The patch this binder covers is a mixed one. Its floor is a helix, where small alanines sit between acidic glutamates. Around it lie loops that supply a leucine, a histidine, a tyrosine and two arginines, and a strand adds a glycine at the edge. An incoming protein therefore meets greasy, flat and charged ground within a short distance. The target is an LLM class flavin-dependent oxidoreductase from Actinomycetes, and the chain shown may be only one domain of it. The binder is a nanobody, a single antibody domain that recognizes its partner mainly through three loops, CDR1, CDR2 and CDR3. Every structure and every ranking described here was computed by a prediction model; none has been tested at the bench.

Target sequence: MRPFRFGVALVAPGSRAEWMDKCRKAEDLGYDVVGVVDHLGRVAPVPALLLAAEATERVRLNTYVLNASFHNPVLLARDLAGLDQFTGGRLEVGIGAGYVRAEFEAAGIEWGTPGQRFDRVVRAVTELERAHEPRPPLLLGGRGDRMLTFAAEHADTIAFTGTAPGAAEGRLALAGPAARAPPGGRG

Starting nanobody: QVQLQESGGGLVQAGGSLRLSCAASGRTSGTDAMGWFRQAPGTEREFVAAIWVDNGGAYYADSVKGRFTISIDKAKNTVYLQMNSLKPEDTAVYYCAAIELKGFDGADDYWGQGTQVTVSS

This is the structural model for those sequences.
Amino acid sequence: MRPFRFGVALVAPGSRAEWMDKCRKAEDLGYDVVGVVDHLGRVAPVPALLLAAEATERVRLNTYVLNASFHNPVLLARDLAGLDQFTGGRLEVGIGAGYVRAEFEAAGIEWGTPGQRFDRVVRAVTELERAHEPRPPLLLGGRGDRMLTFAAEHADTIAFTGTAPGAAEGRLALAGPAARAPPGGRG
Amino acid sequence: QVQLQESGGGLVQAGGSLRLSCAASGRTSGTDAMGWFRQAPGTEREFVAAIWVDNGGAYYADSVKGRFTISIDKAKNTVYLQMNSLKPEDTAVYYCAAIELKGFDGADDYWGQGTQVTVSS
């Protein structure tokens, strides 16, 4: 039994071939998970992970992490279902509240209060659970008591602080898919 | 502890062009993105444009898309805002910002002192 899986959060470069080679290399190096960040000015997770799936055979593919505010939750659930299907069930879903106000302004999305942004995460997870049975493994990003409590109850995967996604690439240490919610252990 | 110094502001006629510069100094290794914000009197500061330091990916406010271009010279730690087809509503103090991401749900913003852009009709 392994206590952790190791992954890498990647930013897709400008060309298809370079991105596919990068994904292939990550798999060849033995990473368990390839994650793609969700930021404006970057290639979005869904298209990037479809190409990553084409370039690889075994690695898990993670939306690491989706900004819940960027997406209509029903339409996001539809896109994730297709991504899971076309990746042969290798999808793992990371969702967070979003933390770069400039991106919200650029996209014309209301920044909102921290509670409103949290509520958008809850809606995204709810629609994912409604649309997927069984649901893909879930990772929740964020801080604060409400998010941590929600993650303890709903998330399957926990990322440690040294693996938090920034704008840049980084290594991930993930507990899962065998990971469960902390001792409150409700399914 | 990044320090930001804007330059290039001034008075320009509508339809004209202006290029702003922002030189970053001090501790720059933690900066993930750089950008421009602006504030006209009696309004809240609003986003204009931002660029990711690592690969140059950029994004813009709707009000400036197609007219403004942000770019970065990593060797000089300097970000530029090329402003074309300027309108009177672009009149504002323009602030450079450095954005340091702190994990999933946090960012620190560091600000310059601003440079005035005035667009006359």

Residues are numbered sequentially along each chain, not by an antibody scheme. In the starting model, the nanobody's framework residue F47 lay on the target's A102, E105 and A106. From CDR2, W52 covered H39 and R42 and hydrogen-bonded to the backbone of L40, D54 formed a salt bridge with R42, N55 hydrogen-bonded to R42, and Y59 rested on L40, A102, E103 and A106. From CDR3, L101 touched Y99, F104 filled a spot beside Y64, V65 and G141, and D105 held R143 by a salt bridge and by a hydrogen bond to its backbone. This design was the first baseline.

## Trial 1: positions 55 and 105

The edits were N to H at position 55 in CDR2 and D to E at position 105 in CDR3. The variant underperformed the baseline in silico by a wide margin and was dropped. N55 had hydrogen-bonded to the target's R42, and D105 had gripped R143. The model could not place the variant with confidence, so no new contacts can be read. Glutamate keeps the negative charge but is longer, so charge alone may not have been enough at 105; the histidine could equally be to blame.

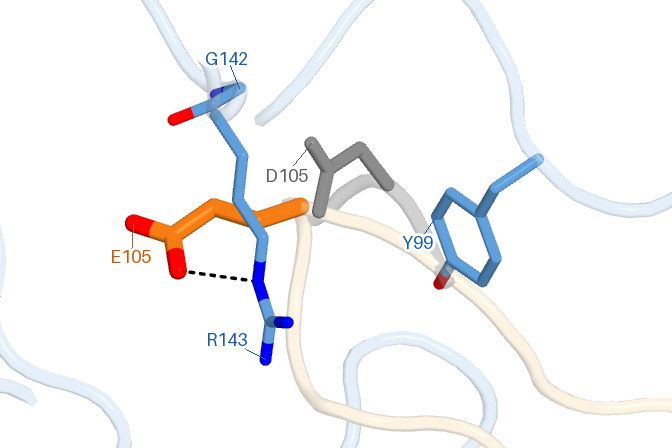
The edit D to E at position 105, with the old side chain in gray, the new one in orange and the target's Y99, G142 and R143 in blue. Only one of the repeated predictions is pictured each time, with dashes for its possible hydrogen bonds; the description keeps to bonds found in a majority of the models.

## Trial 2: positions 59 and 103

Here Y became H at position 59, at the end of CDR2, and G became M at position 103 in CDR3. The pair was a far poorer predicted binder, and the baseline stood. Y59 had spread over L40, A102, E103 and A106 of the target, while G103 only grazed Y99. Confidence in the binding pose was lost. Histidine is smaller and more polar than tyrosine, which may suit the alanines less well, but methionine arrived at the same time and the two effects cannot be separated.

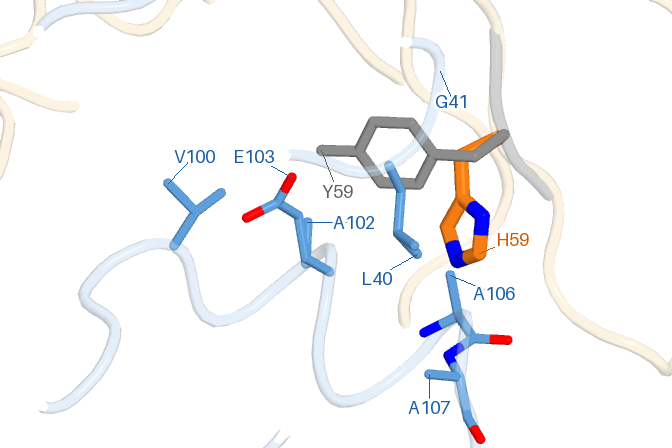
The edit Y to H at position 59, laid onto the earlier design's pose, near the target's L40, A102, E103 and A106.

## Trial 3: position 58

A single edit, A to V at position 58 in CDR2, was tried on the starting design. By the score it was inferior by a large margin, and it was not kept. A58 had made only slight contact with the target's G41, and the variant had no reliable pose to compare. So small a contact does not explain so large a fall.

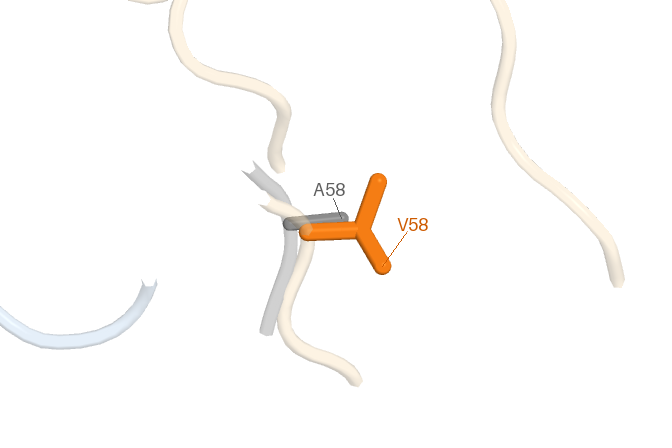
The edit A to V at position 58, where no target residue lies close enough to be drawn.

## Trial 4: positions 54 and 59

Both edits fell in CDR2: D to L at position 54 and Y to F at position 59. The variant was predicted to bind much worse, leaving the baseline unchanged. D54 had paired its negative charge with the target's R42, which leucine cannot do. Phenylalanine keeps tyrosine's ring but lacks its hydroxyl. The lost salt bridge is a plausible cause, though with no dependable pose and two edits made together it remains a guess.

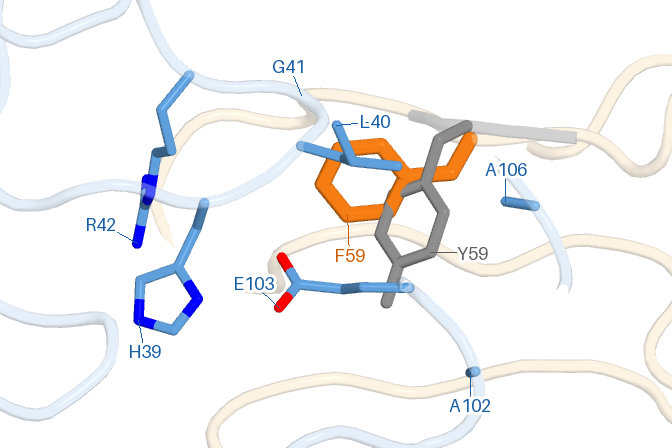
The edit Y to F at position 59, laid onto the earlier design's pose, near the target's L40, R42, A102, E103 and A106.

## Trial 5: positions 58 and 106

A to V at position 58 returned, this time with G to S at position 106 in CDR3. The pair outperformed the baseline in silico and became the new baseline. V58 still only brushed the target's G41. S106 made light contact with Y99 and R143, where G106 had touched Y99 alone, and the neighboring A107 now lay against Y99. Serine's small polar side chain may suit this spot beside an arginine. Valine, damaging by itself in trial 3, was evidently tolerable in this company, but serine was not tested alone.

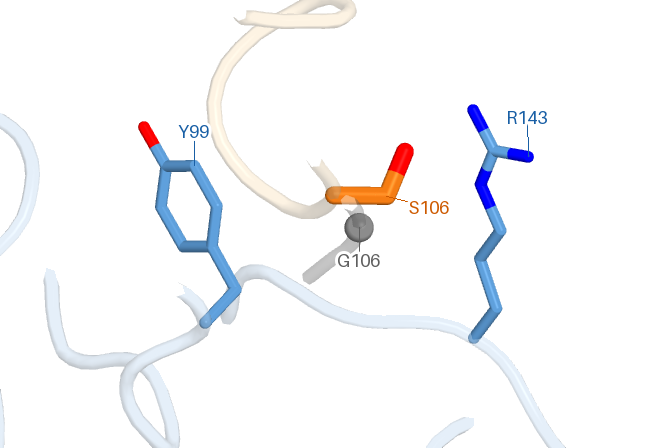
The edit G to S at position 106, beside the target's Y99 and R143.

## Trial 6: position 107

The edit was A to T at position 107, late in CDR3. It was superior by the score, a plain gain, and was carried forward. A107 had rested on the target's Y99; T107 reached both Y99 and V100, probably because threonine is the larger side chain and still partly nonpolar. Elsewhere, W52 gained contact with A167 and L101 with G166, and the backbone of G103 hydrogen-bonded to Y99. D32 in CDR1 gave up a hydrogen bond to the backbone of A167.

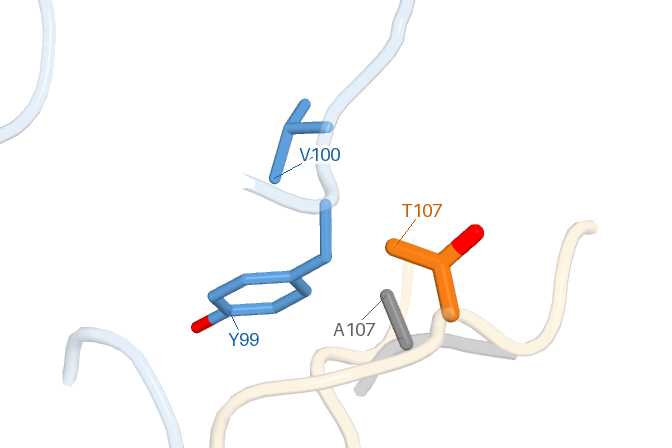
The edit A to T at position 107, facing the target's Y99 and V100.

## Trial 7: positions 57 and 103

Two glycines were replaced by aromatic residues: G to Y at position 57 in CDR2 and G to F at position 103 in CDR3. The modelled interface deteriorated severely, and the baseline held. G57 had just touched the target's G41, and G103 had supplied its backbone hydrogen bond to Y99. No trustworthy pose emerged. Large rings may have lacked room where glycine had fitted, at one site or both.

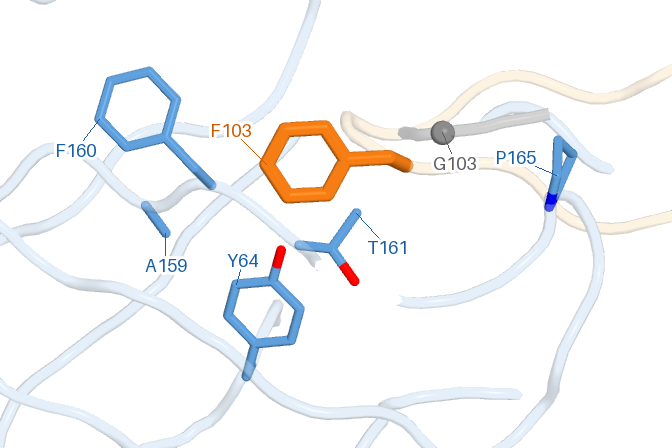
The edit G to F at position 103, near the target's Y64, F160 and P165.

## Trial 8: position 104

F was changed to P at position 104, in the middle of CDR3. The result was a poorer predicted binder, by a plain rather than a drastic margin, and the edit was set aside. F104 had lain against the target's Y64, V65 and G141; P104 made only faint contact with Y64 and Y99. D105 next door also lost its hydrogen bond to the backbone of R143. Proline's smaller side chain probably left part of this greasy spot uncovered.

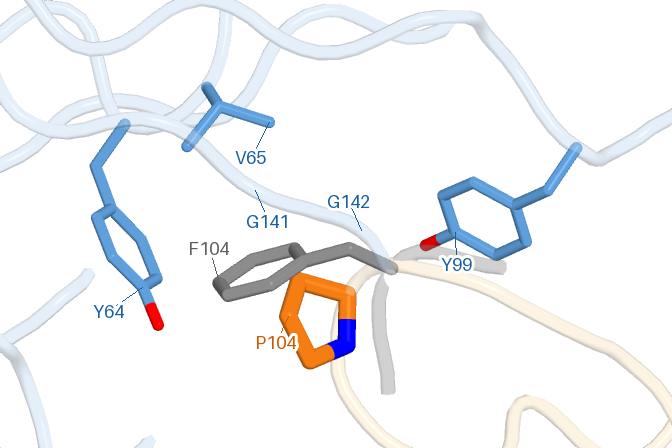
The edit F to P at position 104, near the target's Y64, V65, Y99 and G141.

## Trial 9: position 59

At position 59, Y gave way to I. The variant was predicted to bind far worse, and the baseline stayed. This time the contacts could be read: Y59 had covered L40, A102, E103 and A106 of the target, whereas I59 kept only L40. W52 lost A167, L101 lost G166, and N55 lost its hydrogen bond to R42; D105 gained contact with R143. Isoleucine is hydrophobic but smaller and has no ring, so it likely could not span the same surface.

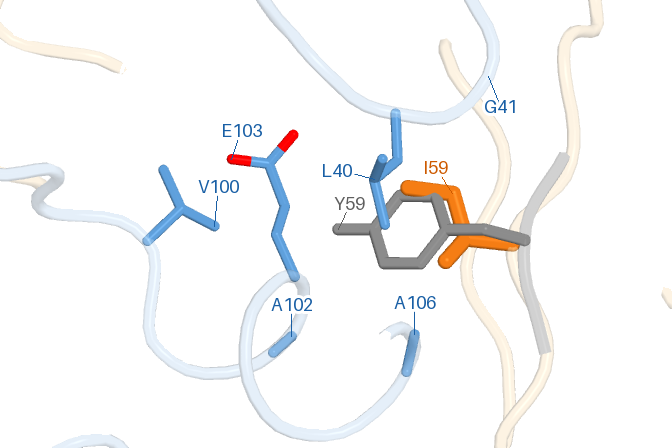
The edit Y to I at position 59, above the target's L40, A102, E103 and A106.

## Trial 10: positions 103 and 104

Neighbors in CDR3 changed together: G to V at position 103 and F to I at position 104. By the score the variant was much inferior, so neither edit was kept. G103 had been hydrogen-bonding to the target's Y99 through its backbone, and F104 had rested on Y64, V65 and G141. The pose was too uncertain to interpret. Isoleucine is still hydrophobic, so a loss of greasy character does not account for the fall, and the contacts do not show which edit did the harm.

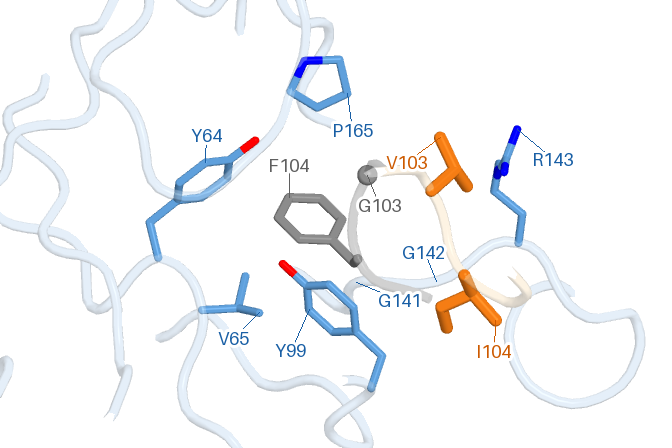
The edits G to V at position 103 and F to I at position 104, laid onto the earlier design's pose, near the target's Y64, V65, Y99 and G141.

## Trial 11: positions 105 and 106

The edits were D to L at position 105 and S to K at position 106. Together they underperformed the baseline in silico by a wide margin and were discarded. D105 had hydrogen-bonded to the backbone of the target's R143, and S106 had lightly touched Y99. The variant yielded no secure pose. Leucine cannot form that hydrogen bond, and lysine brings a positive charge near an arginine; either could have hurt.

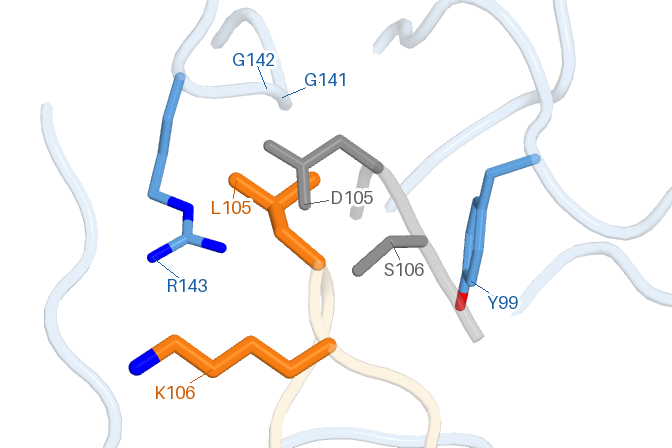
The edits D to L at position 105 and S to K at position 106, laid onto the earlier design's pose, near the target's Y99, G142 and R143.

## Trial 12: position 106

S was replaced by M at position 106. The score hardly moved, and the baseline, with its serine, was retained. M106 touched the target's Y99 as lightly as S106 had, while D105 gained contact with G142. With so little contact at stake, the chemistry of this side chain probably matters little.

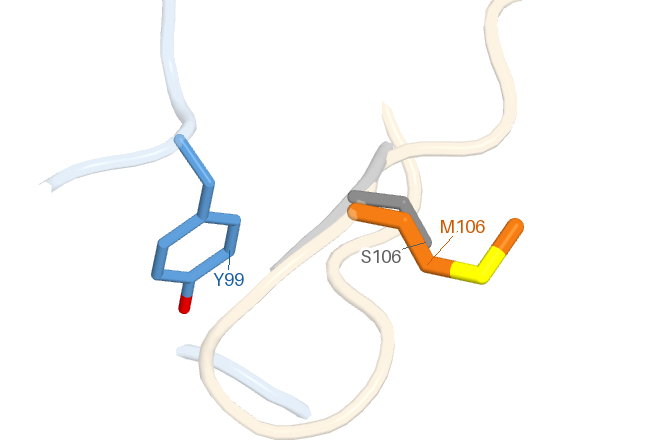
The edit S to M at position 106, beside the target's Y99.

## Trial 13: positions 55 and 104

N became D at position 55 in CDR2, and F became L at position 104 in CDR3. The modelled interface improved plainly, and both edits entered the baseline. N55 had hydrogen-bonded to the target's R42; D55 formed a salt bridge with it and touched V11, while D54 let go of its own salt bridge to R42. L104 kept V65 and G141, gave up Y64 and reached P165. D105 touched G142, but W52 lost G41 and the backbone of G103 lost its hydrogen bond to Y99. An acid facing an arginine makes good sense, yet the gain belongs to the pair.

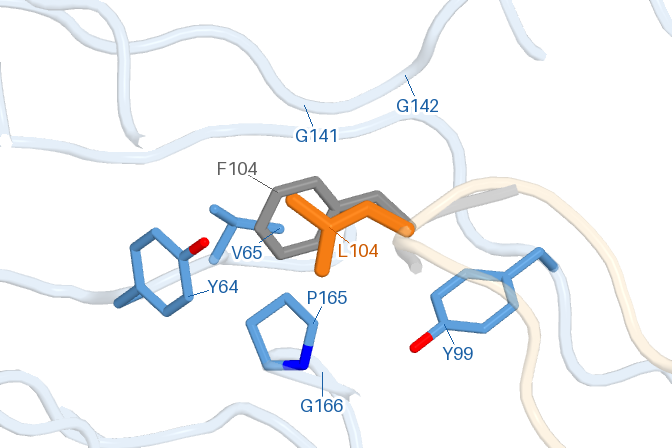
The edit F to L at position 104, near the target's Y64, V65, G141 and P165.

## Trial 14: position 59

The edit was Y to R at position 59. It made a far poorer predicted binder, and the baseline was unchanged. Y59 was still resting on the target's L40, A102, E103 and A106; with arginine, the model settled on no convincing pose. Arginine's charge might have drawn it to E103, but that evidently did not make up for losing an aromatic ring over leucine and alanine.

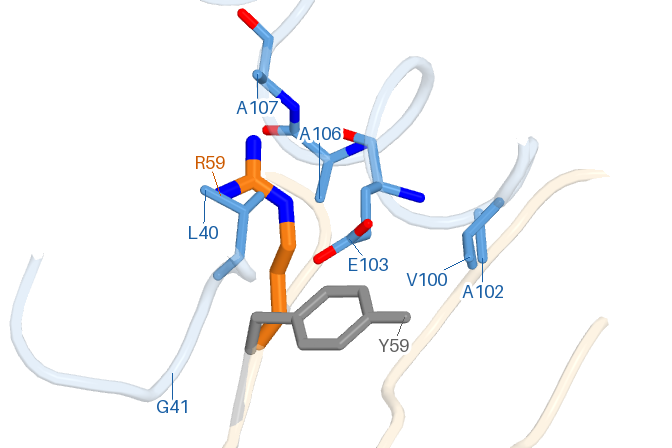
The edit Y to R at position 59, laid onto the earlier design's pose, near the target's L40, A102, E103 and A106.

## Trial 15: position 57

G was exchanged for W at position 57 in CDR2. The variant was predicted to bind much worse and went no further. G57 had only skimmed the target's G41, and the new pose could not be trusted. The likeliest reason is bulk: tryptophan is the largest side chain, placed where there had been none.

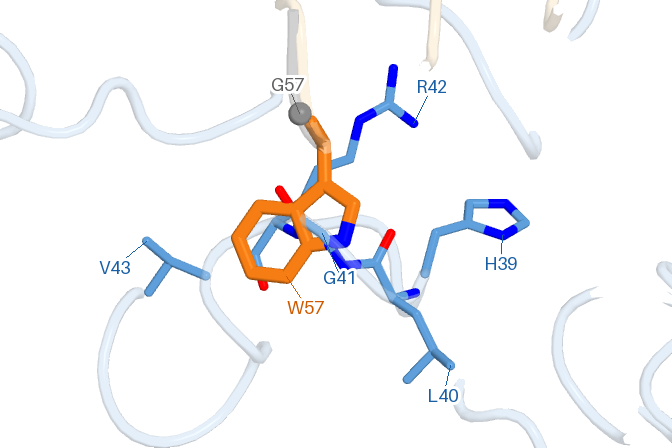
The edit G to W at position 57, laid onto the earlier design's pose, near the target's H39, L40, G41 and R42.

## Trial 16: position 52

At position 52 in CDR2, W was changed to N. This was inferior by the score, and heavily so; the tryptophan stayed. W52 had covered the target's H39 and R42 and hydrogen-bonded to the backbone of L40. No confident arrangement replaced it. Asparagine can hydrogen-bond, but it is small and polar and probably could not cover the same area.

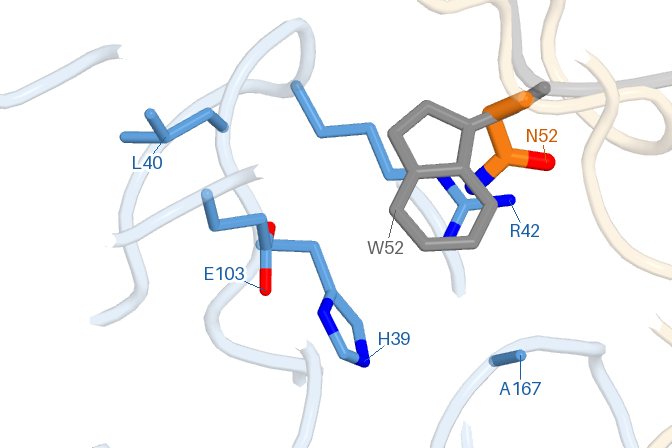
The edit W to N at position 52, laid onto the earlier design's pose, near the target's H39, L40 and R42.

## Trial 17: position 106

S was changed to Q at position 106. The prediction was level with the baseline, which was left as it was. Q106 met the target's Y99 as lightly as serine had, and L104 exchanged P165 for Y64. A longer polar side chain seemingly found nothing more to hold here.

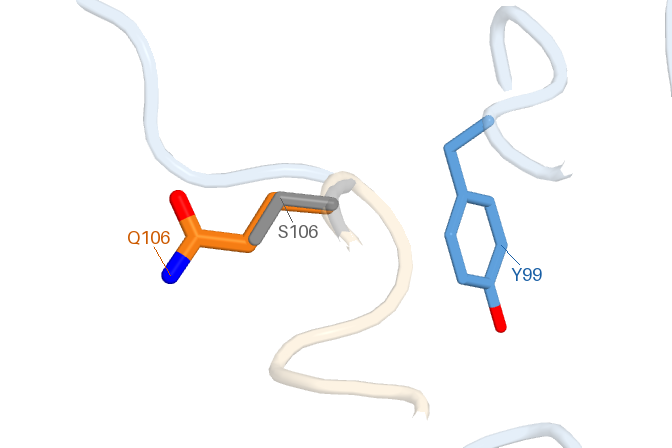
The edit S to Q at position 106, beside the target's Y99.

## The design after the last trial

The best design overall was the baseline set in trial 13, which carried D55, V58, L104, S106 and T107. It was predicted to bind far better than the starting nanobody, with a confident modelled interface.

Final sequence: QVQLQESGGGLVQAGGSLRLSCAASGRTSGTDAMGWFRQAPGTEREFVAAIWVDDGGVYYADSVKGRFTISIDKAKNTVYLQMNSLKPEDTAVYYCAAIELKGLDSTDDYWGQGTQVTVSS

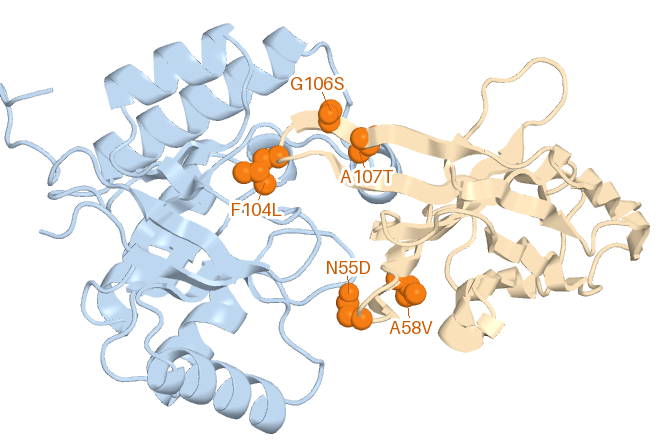
The whole final complex, with the target in pale blue, the binder in pale orange and the side chains that differ from the start as orange spheres.

## What this target wants from a binder

The predictions favor broad aromatic side chains in CDR2. Y59 covers L40 and the helix residues A102, E103 and A106, and neither isoleucine nor arginine could replace it alone. W52 covers H39 and R42, and asparagine could not stand in. F47 and L101 also make contacts but were never varied.

Near R42, an acid is favored. D54 filled that role at first and D55 later, although the switch came together with L104. At position 104 a hydrophobic side chain seems to fit: phenylalanine and leucine both served, proline alone was worse, and isoleucine failed only alongside another edit. D105 looks worth keeping for its hold on R143, though its replacements were never tested alone.

Threonine at 107 is favored over alanine, on its own evidence. Position 106 accepts serine, methionine or glutamine about equally. Valine at 58 did well only in company with S106.

What to avoid is bulk at 57, where tryptophan alone was very costly. Keeping glycine at 103 is the cautious choice, since every variant that replaced it fell far behind, though always with a second edit.